# Editing a minibinder against a bacterial nucleotidyltransferase domain

The target is a bacterial protein containing a polymerase beta nucleotidyltransferase domain. Its binding site combines a helix with neighbouring strands, and the starting design is a helical minibinder of 69 residues.

Target sequence: MPEGSSNNGRKKKEKKEVLRPLVHSLREALGENLVALVLFGSRARGERRRASDWDIFVLARSLPDSPMKRYGRLRSLSKEEPEGGVSFLAKTQTEFEEGFPSFYLDLALDGVILYDSDGYMDSKLRRIREIIKETGLKRERIPGGFFWDWKKYPGPDWEIRWKGFEVGG

Starting binder: MSLIERLLSRLNPEERRKFLRILERFGFGSDELDALVFAFYKLAWKKNPRLAEIVMRFVEEVEEERRRR

The binder's third helix lays Val37, Phe40, Tyr41 and Ala44 against a patch formed by target Pro67, Met68 and Tyr71. Binder Phe38 covers target Leu89, while binder Asp34 and Lys42 form salt bridges with target Lys91 and Asp55. The fourth helix adds contacts through Met56, Val59 and Glu63.

All structures and outcomes here are computed, not measured. Each mutant edits the current lead, the best binder so far.

## Ser30 to Gly and Trp45 to Ser

If we introduce these edits, does predicted binding go down?

Prediction: No, it holds steady, and the starting design stays the current lead.

Loop position 30 makes no lasting contact either way. Binder Trp45 only grazes the target around Asp53 and Tyr71, and serine brushes Asp53 and Ser87, so the large ring seems dispensable in this pose.

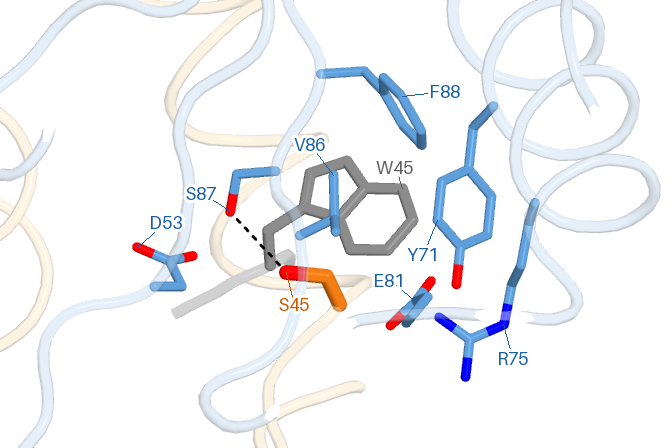
Trp45 to Ser near target Asp53 and Ser87, with the old side chain gray, the new one orange and target residues blue. Throughout, dashed lines are the polar contacts of just the one model drawn; the discussion ignores those that don't recur across predictions.

## Phe26 to Tyr and Tyr41 to Ser

Is this pair favourable for modelled binding?

Prediction: Neutral, and neither edit is kept.

Binder Tyr26 gains only a glancing contact with target Phe103. Binder Ser41 still meets target Tyr71, and exchanges packing against Phe88 for a hydrogen bond to its backbone and contact with Ser87. These may offset the lost ring.

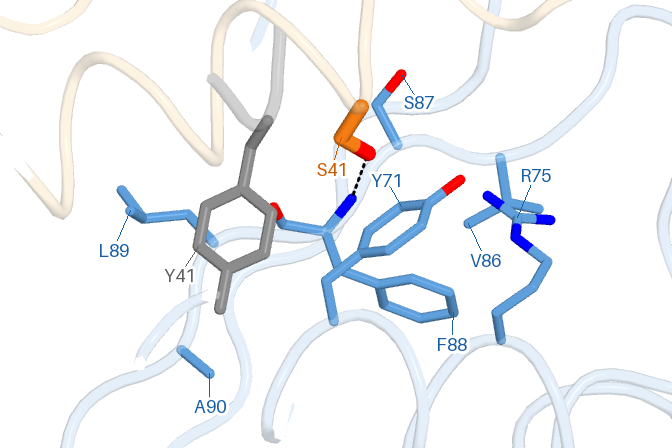
Tyr41 to Ser beside target Tyr71, Ser87 and Phe88.

## Asp34 to Gln and Trp45 to His

Do these substitutions bring a computed gain in affinity?

Prediction: No, they reduce it.

The mutant has no reliable pose to inspect. Neutral glutamine cannot preserve the salt bridge to target Lys91, a plausible cost, though histidine may also contribute.

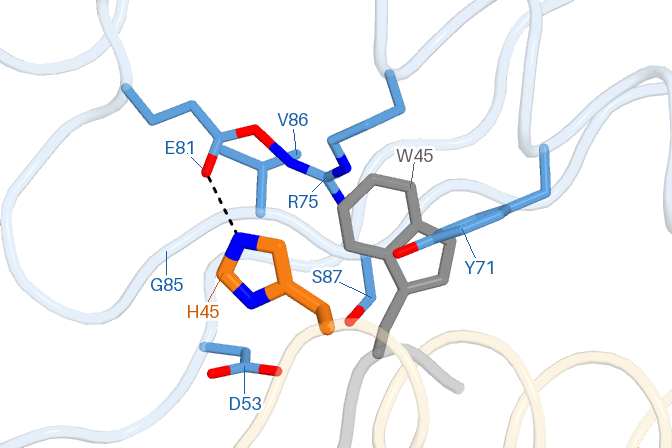
Trp45 to His near target Asp53, Tyr71 and Val86.

## Asp34 to Trp and Val59 to Phe

Does this pair cost us any predicted binding?

Prediction: Yes, binding weakens.

Bulky rings replace the acid paired with target Lys91 and the compact valine against target Pro67. Lost charge or crowding could be responsible, but the mutant's placement is too uncertain to tell.

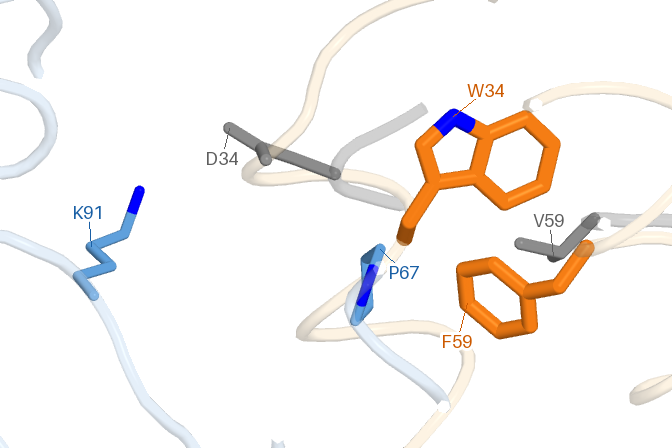
Asp34 to Trp and Val59 to Phe with target Lys91 and Pro67.

## Arg25 to Lys and Glu63 to Gln

True or false: these edits boost modelled affinity.

Prediction: False; it stays level, and the current lead stands.

Position 25 loses its faint contacts, and Gln63 lacks glutamate's hydrogen bond to target Ser66. The binder shifts, however, bringing its Trp45 against target Leu74 and its Met56 against target Pro67, which may compensate.

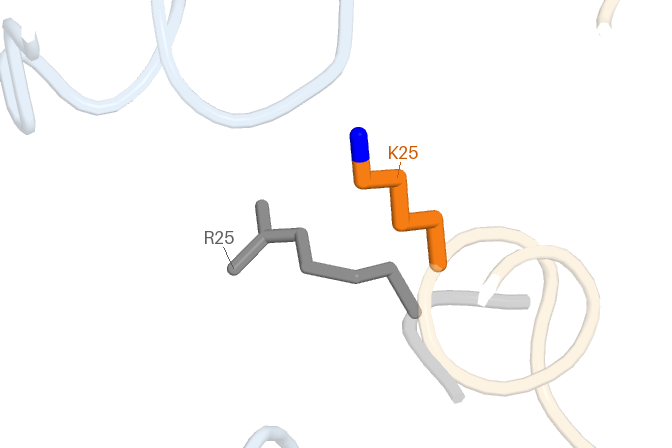
Arg25 to Lys, with the old binder overlaid on the new pose and no target residue close enough to draw.

## Asp34 to Glu and Ala44 to Leu

If we make these changes, does computed binding fall?

Prediction: Yes, it drops.

Glutamate keeps the charge facing target Lys91 but lengthens its reach, while leucine adds bulk where alanine meets target Tyr71. Either could spoil the fit, and no dependable pose emerges to settle it.

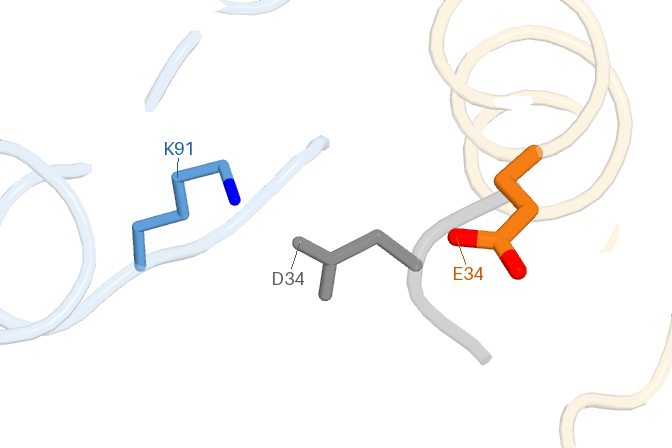
Asp34 to Glu beside target Lys91, with the mutant overlaid on the earlier pose.

## Phe38 to Ala and Phe40 to Glu

Are these changes expected to favour binding?

Prediction: No, they are unfavourable.

In the current lead, these rings cover target Leu89, Met68 and Tyr71. Shrinking one and charging the other probably strips away hydrophobic packing, although the mutant cannot be placed with confidence.

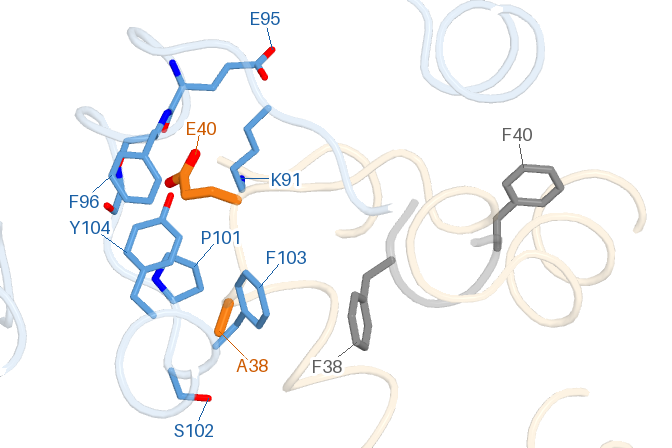
Phe38 to Ala and Phe40 to Glu overlaid on the earlier pose, with target Lys91, Phe96 and Phe103.

## Phe26 to Trp

Is Phe26 to Trp a predicted gain-of-affinity substitution?

Prediction: No, affinity is about unchanged, and the edit is dropped.

Neither ring settles against the target, so the extra aromatic surface in this loop apparently goes unused.

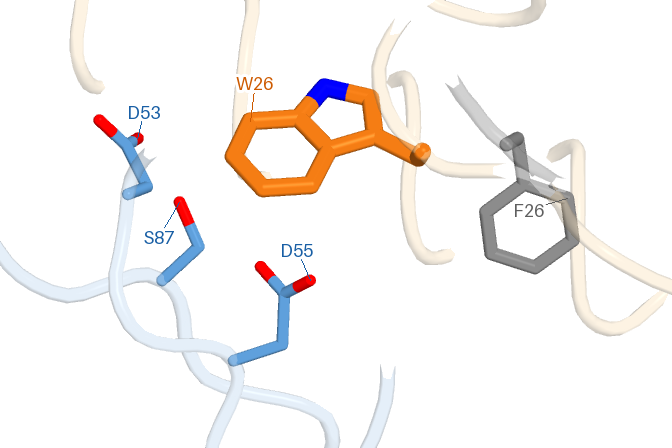
Phe26 to Trp near target Asp53, Asp55 and Ser87, with the old binder overlaid on the new pose.

## Tyr41 to Gln and Met56 to Arg

Do these edits cost anything in modelled binding?

Prediction: No, they bring a large gain, and this mutant becomes the current lead.

Binder Gln41 lies against target Tyr71, Ser87 and Phe88 and hydrogen bonds to the Phe88 backbone. An amide suits a strand's exposed polar groups. Binder Arg56 touches target Met68, as methionine does.

The pose also shifts: binder Phe26 reaches target Phe40, binder Phe28 meets target Leu89, and binder Gly27 bonds backbone to backbone with target Phe103. Engaging this loop may explain much of the gain, which cannot be assigned to either edit alone.

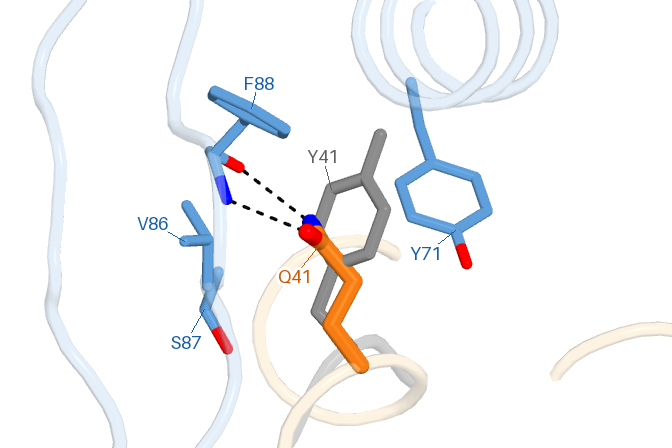
Tyr41 to Gln beside target Tyr71, Ser87 and Phe88, with the old binder overlaid on the new pose.

## Gly27 to His and Gln41 to Thr

True or false: this pair raises predicted affinity.

Prediction: False; it falls steeply.

Binder His27 keeps glycine's backbone bonds and adds contacts with target Asp106, Phe146 and Trp148. The shorter Thr41 loses both packing and hydrogen bonding with target Phe88. That loss, or loop strain from replacing glycine, may outweigh the additions.

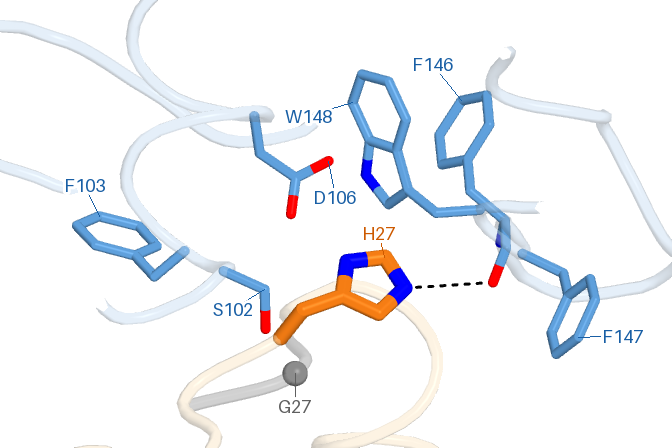
Gly27 to His among target Ser102, Asp106, Phe146 and Trp148.

## Phe40 to Trp

If we change binder Phe40 to Trp, does computed binding go down?

Prediction: No, it goes up, and Trp40 joins the current lead.

Both rings rest on target Met68 and Tyr71. The broader indole may cover this hydrophobic patch more fully. The gain belongs to this single edit, and comes despite lost packing at binder positions 26, 45 and 56.

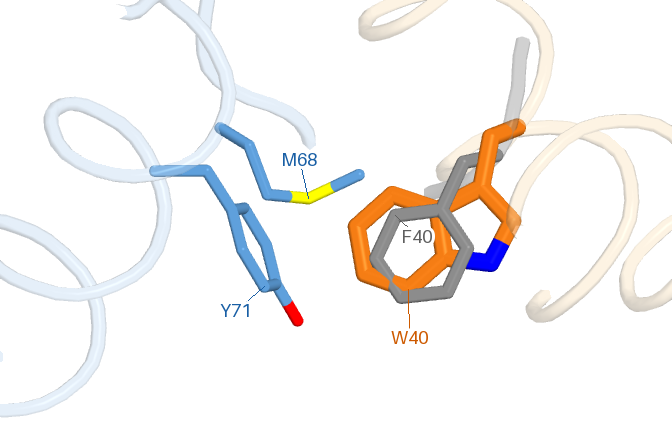
Phe40 to Trp against target Met68 and Tyr71.

## Phe26 to Tyr and Asp34 to Ser

Is this combination favourable for predicted binding?

Prediction: No, it is unfavourable.

Binder residue 26 leaves target Leu89 for target Phe40 and a hydrogen bond to Asp55. Binder Ser34 loses the salt bridge to target Lys91 and only skims Leu89, possibly costing more than tyrosine recovers.

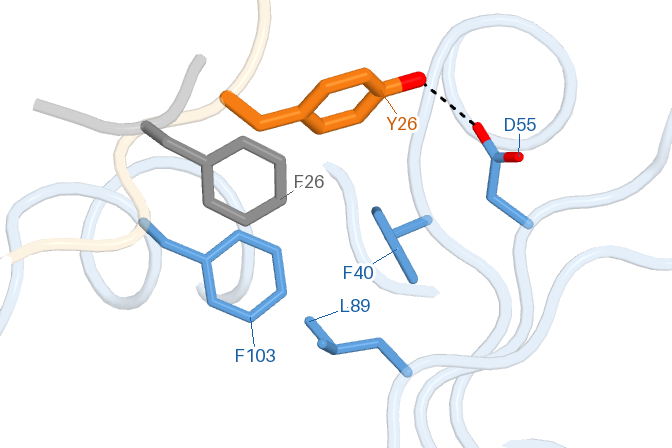
Phe26 to Tyr near target Phe40, Asp55 and Leu89.

## Leu33 to Ile and Gln41 to Glu

Do these substitutions improve modelled affinity?

Prediction: No, they reduce it sharply.

Binder Ile33 keeps the contact with target Pro67. Binder Glu41 retains a bond to the target's Phe88 backbone and gains a salt bridge with Arg75, but stops packing against Phe88. Binder Trp45 also lets go of target Val86, and binder Glu63 of the target's Met68 backbone. Partly burying a charge may cost more than the bridge repays, though isoleucine's role is unresolved.

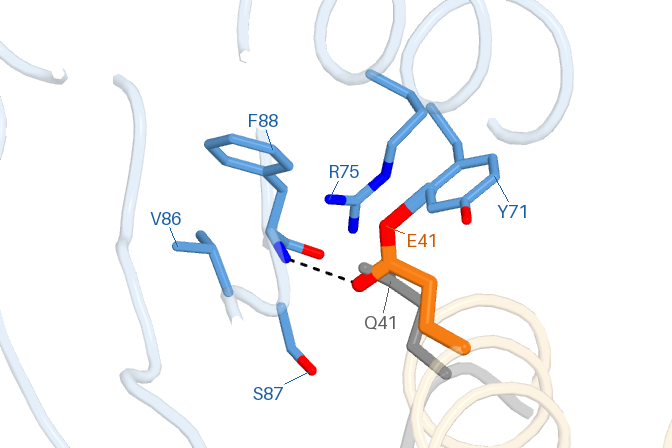
Gln41 to Glu beside target Tyr71, Arg75 and Phe88.

## Arg25 to His and Phe28 to Met

Does this pair carry a cost in computed binding?

Prediction: Yes, binding weakens.

In the current lead, Arg25 pairs with target Asp55, and Phe28 fills a pocket of target Pro101, Ser102, Leu105, Leu137, Trp158 and Ile160. Shorter, mostly neutral histidine loses the bridge, and methionine finds no stable contact. Either loss could matter.

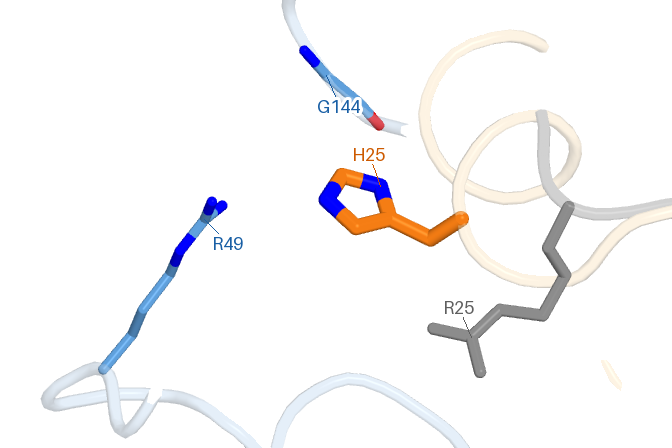
Arg25 to His near target Arg49 and Gly144, with the old binder overlaid on the new pose.

## Phe28 to Asn and Gly29 to Trp

True or false: these changes increase expected affinity.

Prediction: False; it goes down.

Binder Asn28 keeps a backbone hydrogen bond to target Ser102 but leaves the hydrophobic pocket unfilled. Binder Trp29 lands on target Leu89, so a ring next door does not appear to replace the one removed.

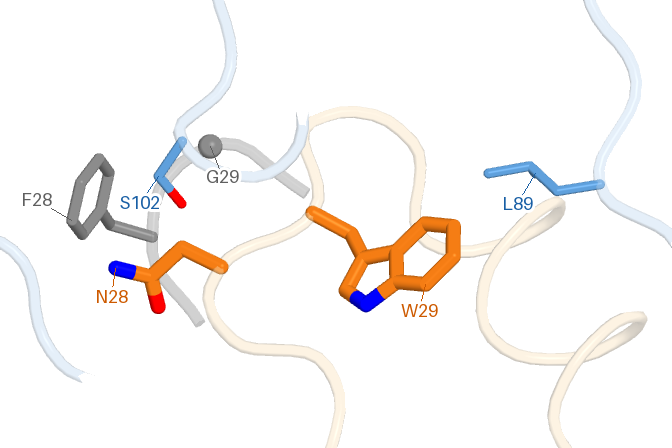
Phe28 to Asn and Gly29 to Trp near target Leu89 and Ser102, with the old binder overlaid on the new pose.

## Phe28 to Glu and Lys42 to Leu

If we introduce this pair, does predicted binding drop?

Prediction: Yes, by a large margin.

Charged Glu28 is a poor match for the oily pocket and merely brushes target Pro101 and Ser102. Leu42 gives up lysine's salt bridges to target Asp53 and Asp55. Weakening both regions together may explain the size of the drop.

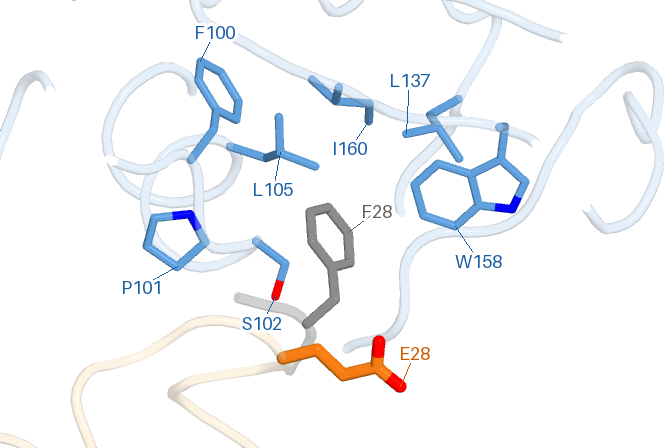
Phe28 to Glu with target Pro101, Leu105, Leu137 and Trp158.

## Phe28 to Tyr and Phe38 to Asn

Would these edits favour modelled binding?

Prediction: No, they are strongly unfavourable.

Binder Tyr28 sits outside the pocket, against target Phe40 and Phe103, perhaps because its hydroxyl is hard to bury. Binder Phe38 spans target Phe40, Asp55 and Ser87 through Leu89, a surface that small, polar asparagine scarcely reaches. The two effects cannot be separated.

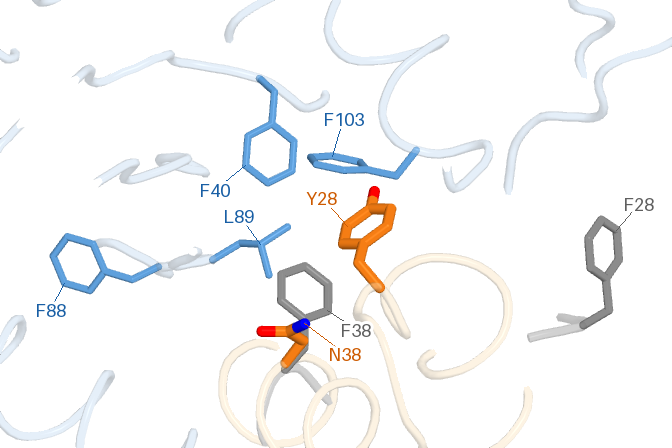
Phe28 to Tyr and Phe38 to Asn near target Phe40, Leu89 and Phe103, with the old binder overlaid on the new pose.

## Asp34 to Val and Glu63 to His

Is this pair a computed gain in affinity?

Prediction: No, it lowers affinity.

Binder Val34 still touches target Leu89 but cannot pair with Lys91. Binder His63 lies along target Asp65, Ser66 and Pro67 without glutamate's hydrogen bonds to Ser66 and the Met68 backbone. Packing seems a poor substitute for these polar links.

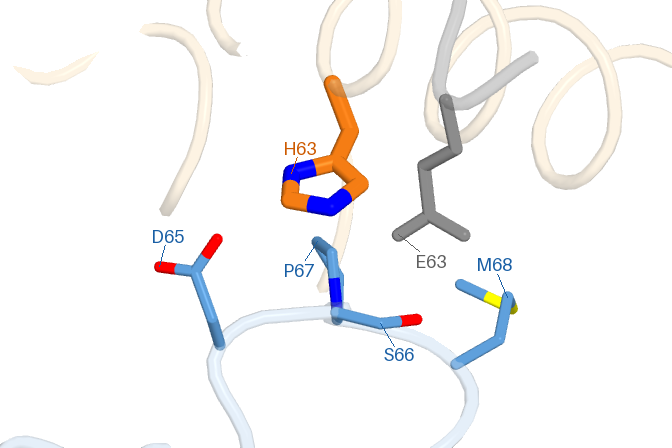
Glu63 to His beside target Asp65, Ser66, Pro67 and Met68.

## Leu23 to Met and Glu24 to Ala

Do these edits cost us any predicted binding?

Prediction: No, binding improves, and both join the current lead.

In the binder's second helix, Ala24 settles against target Ile142, which glutamate only grazes, and binder Arg21 gains contact with target Pro143. A small, uncharged side chain may let the helix approach this nonpolar loop. Position 23 makes no lasting target contact either way, but methionine could help indirectly.

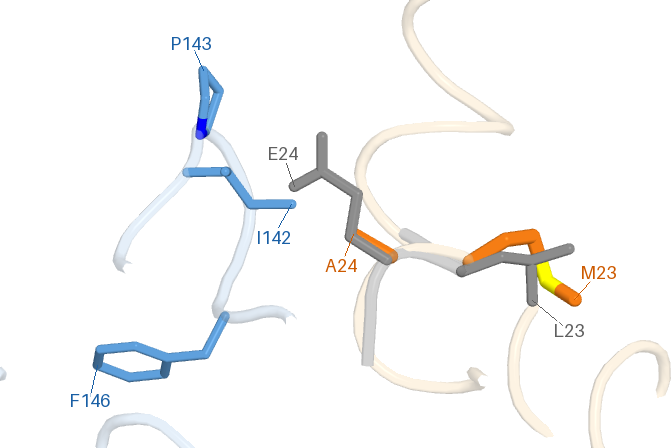
Leu23 to Met and Glu24 to Ala near target Ile142, Pro143 and Phe146.

## The resulting binder

The best design overall carries Leu23 to Met, Glu24 to Ala, Phe40 to Trp, Tyr41 to Gln and Met56 to Arg. It is predicted to bind far better than the start, with a confidently modelled interface.

Final binder: MSLIERLLSRLNPEERRKFLRIMARFGFGSDELDALVFAWQKLAWKKNPRLAEIVRRFVEEVEEERRRR

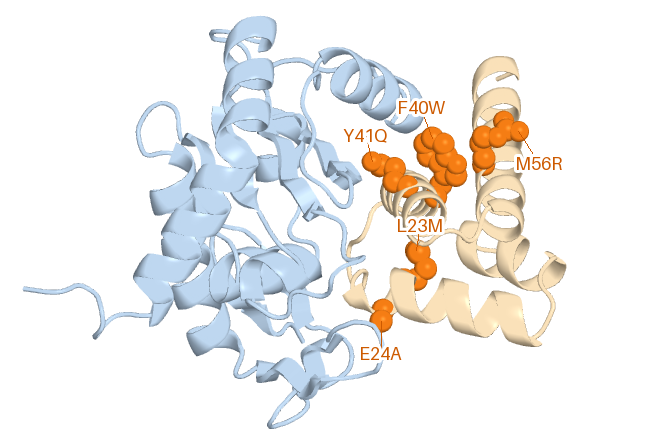
The whole complex, with the target pale blue, the binder pale orange and side chains that differ from the start as orange spheres.

## What this target wants

The predictions favour aromatic anchors on the binder: Phe28 in the pocket around target Leu105 and Trp158, Phe38 across the strand bearing target Leu89, and Trp40 over target Met68 and Tyr71. At binder position 41, they favour a neutral side chain that hydrogen bonds to the target's Phe88 backbone, as glutamine does. Small, nonpolar Ala24 appears to suit target Ile142.

Around these, the favoured design matches charges, with binder Arg25 and Lys42 facing the acidic patch of target Asp53 and Asp55, and binder Asp34 facing target Lys91. Every mutant replacing Asp34 fares worse, although each carries another edit. Binder Glu63 adds a hydrogen bond to target Ser66.

The predictions argue against replacing binder Phe28 or Phe38, giving up those salt bridges, or putting threonine or glutamate at position 41. Most of this is inferred from paired edits; of these preferences, only tryptophan over phenylalanine at position 40 is tested alone.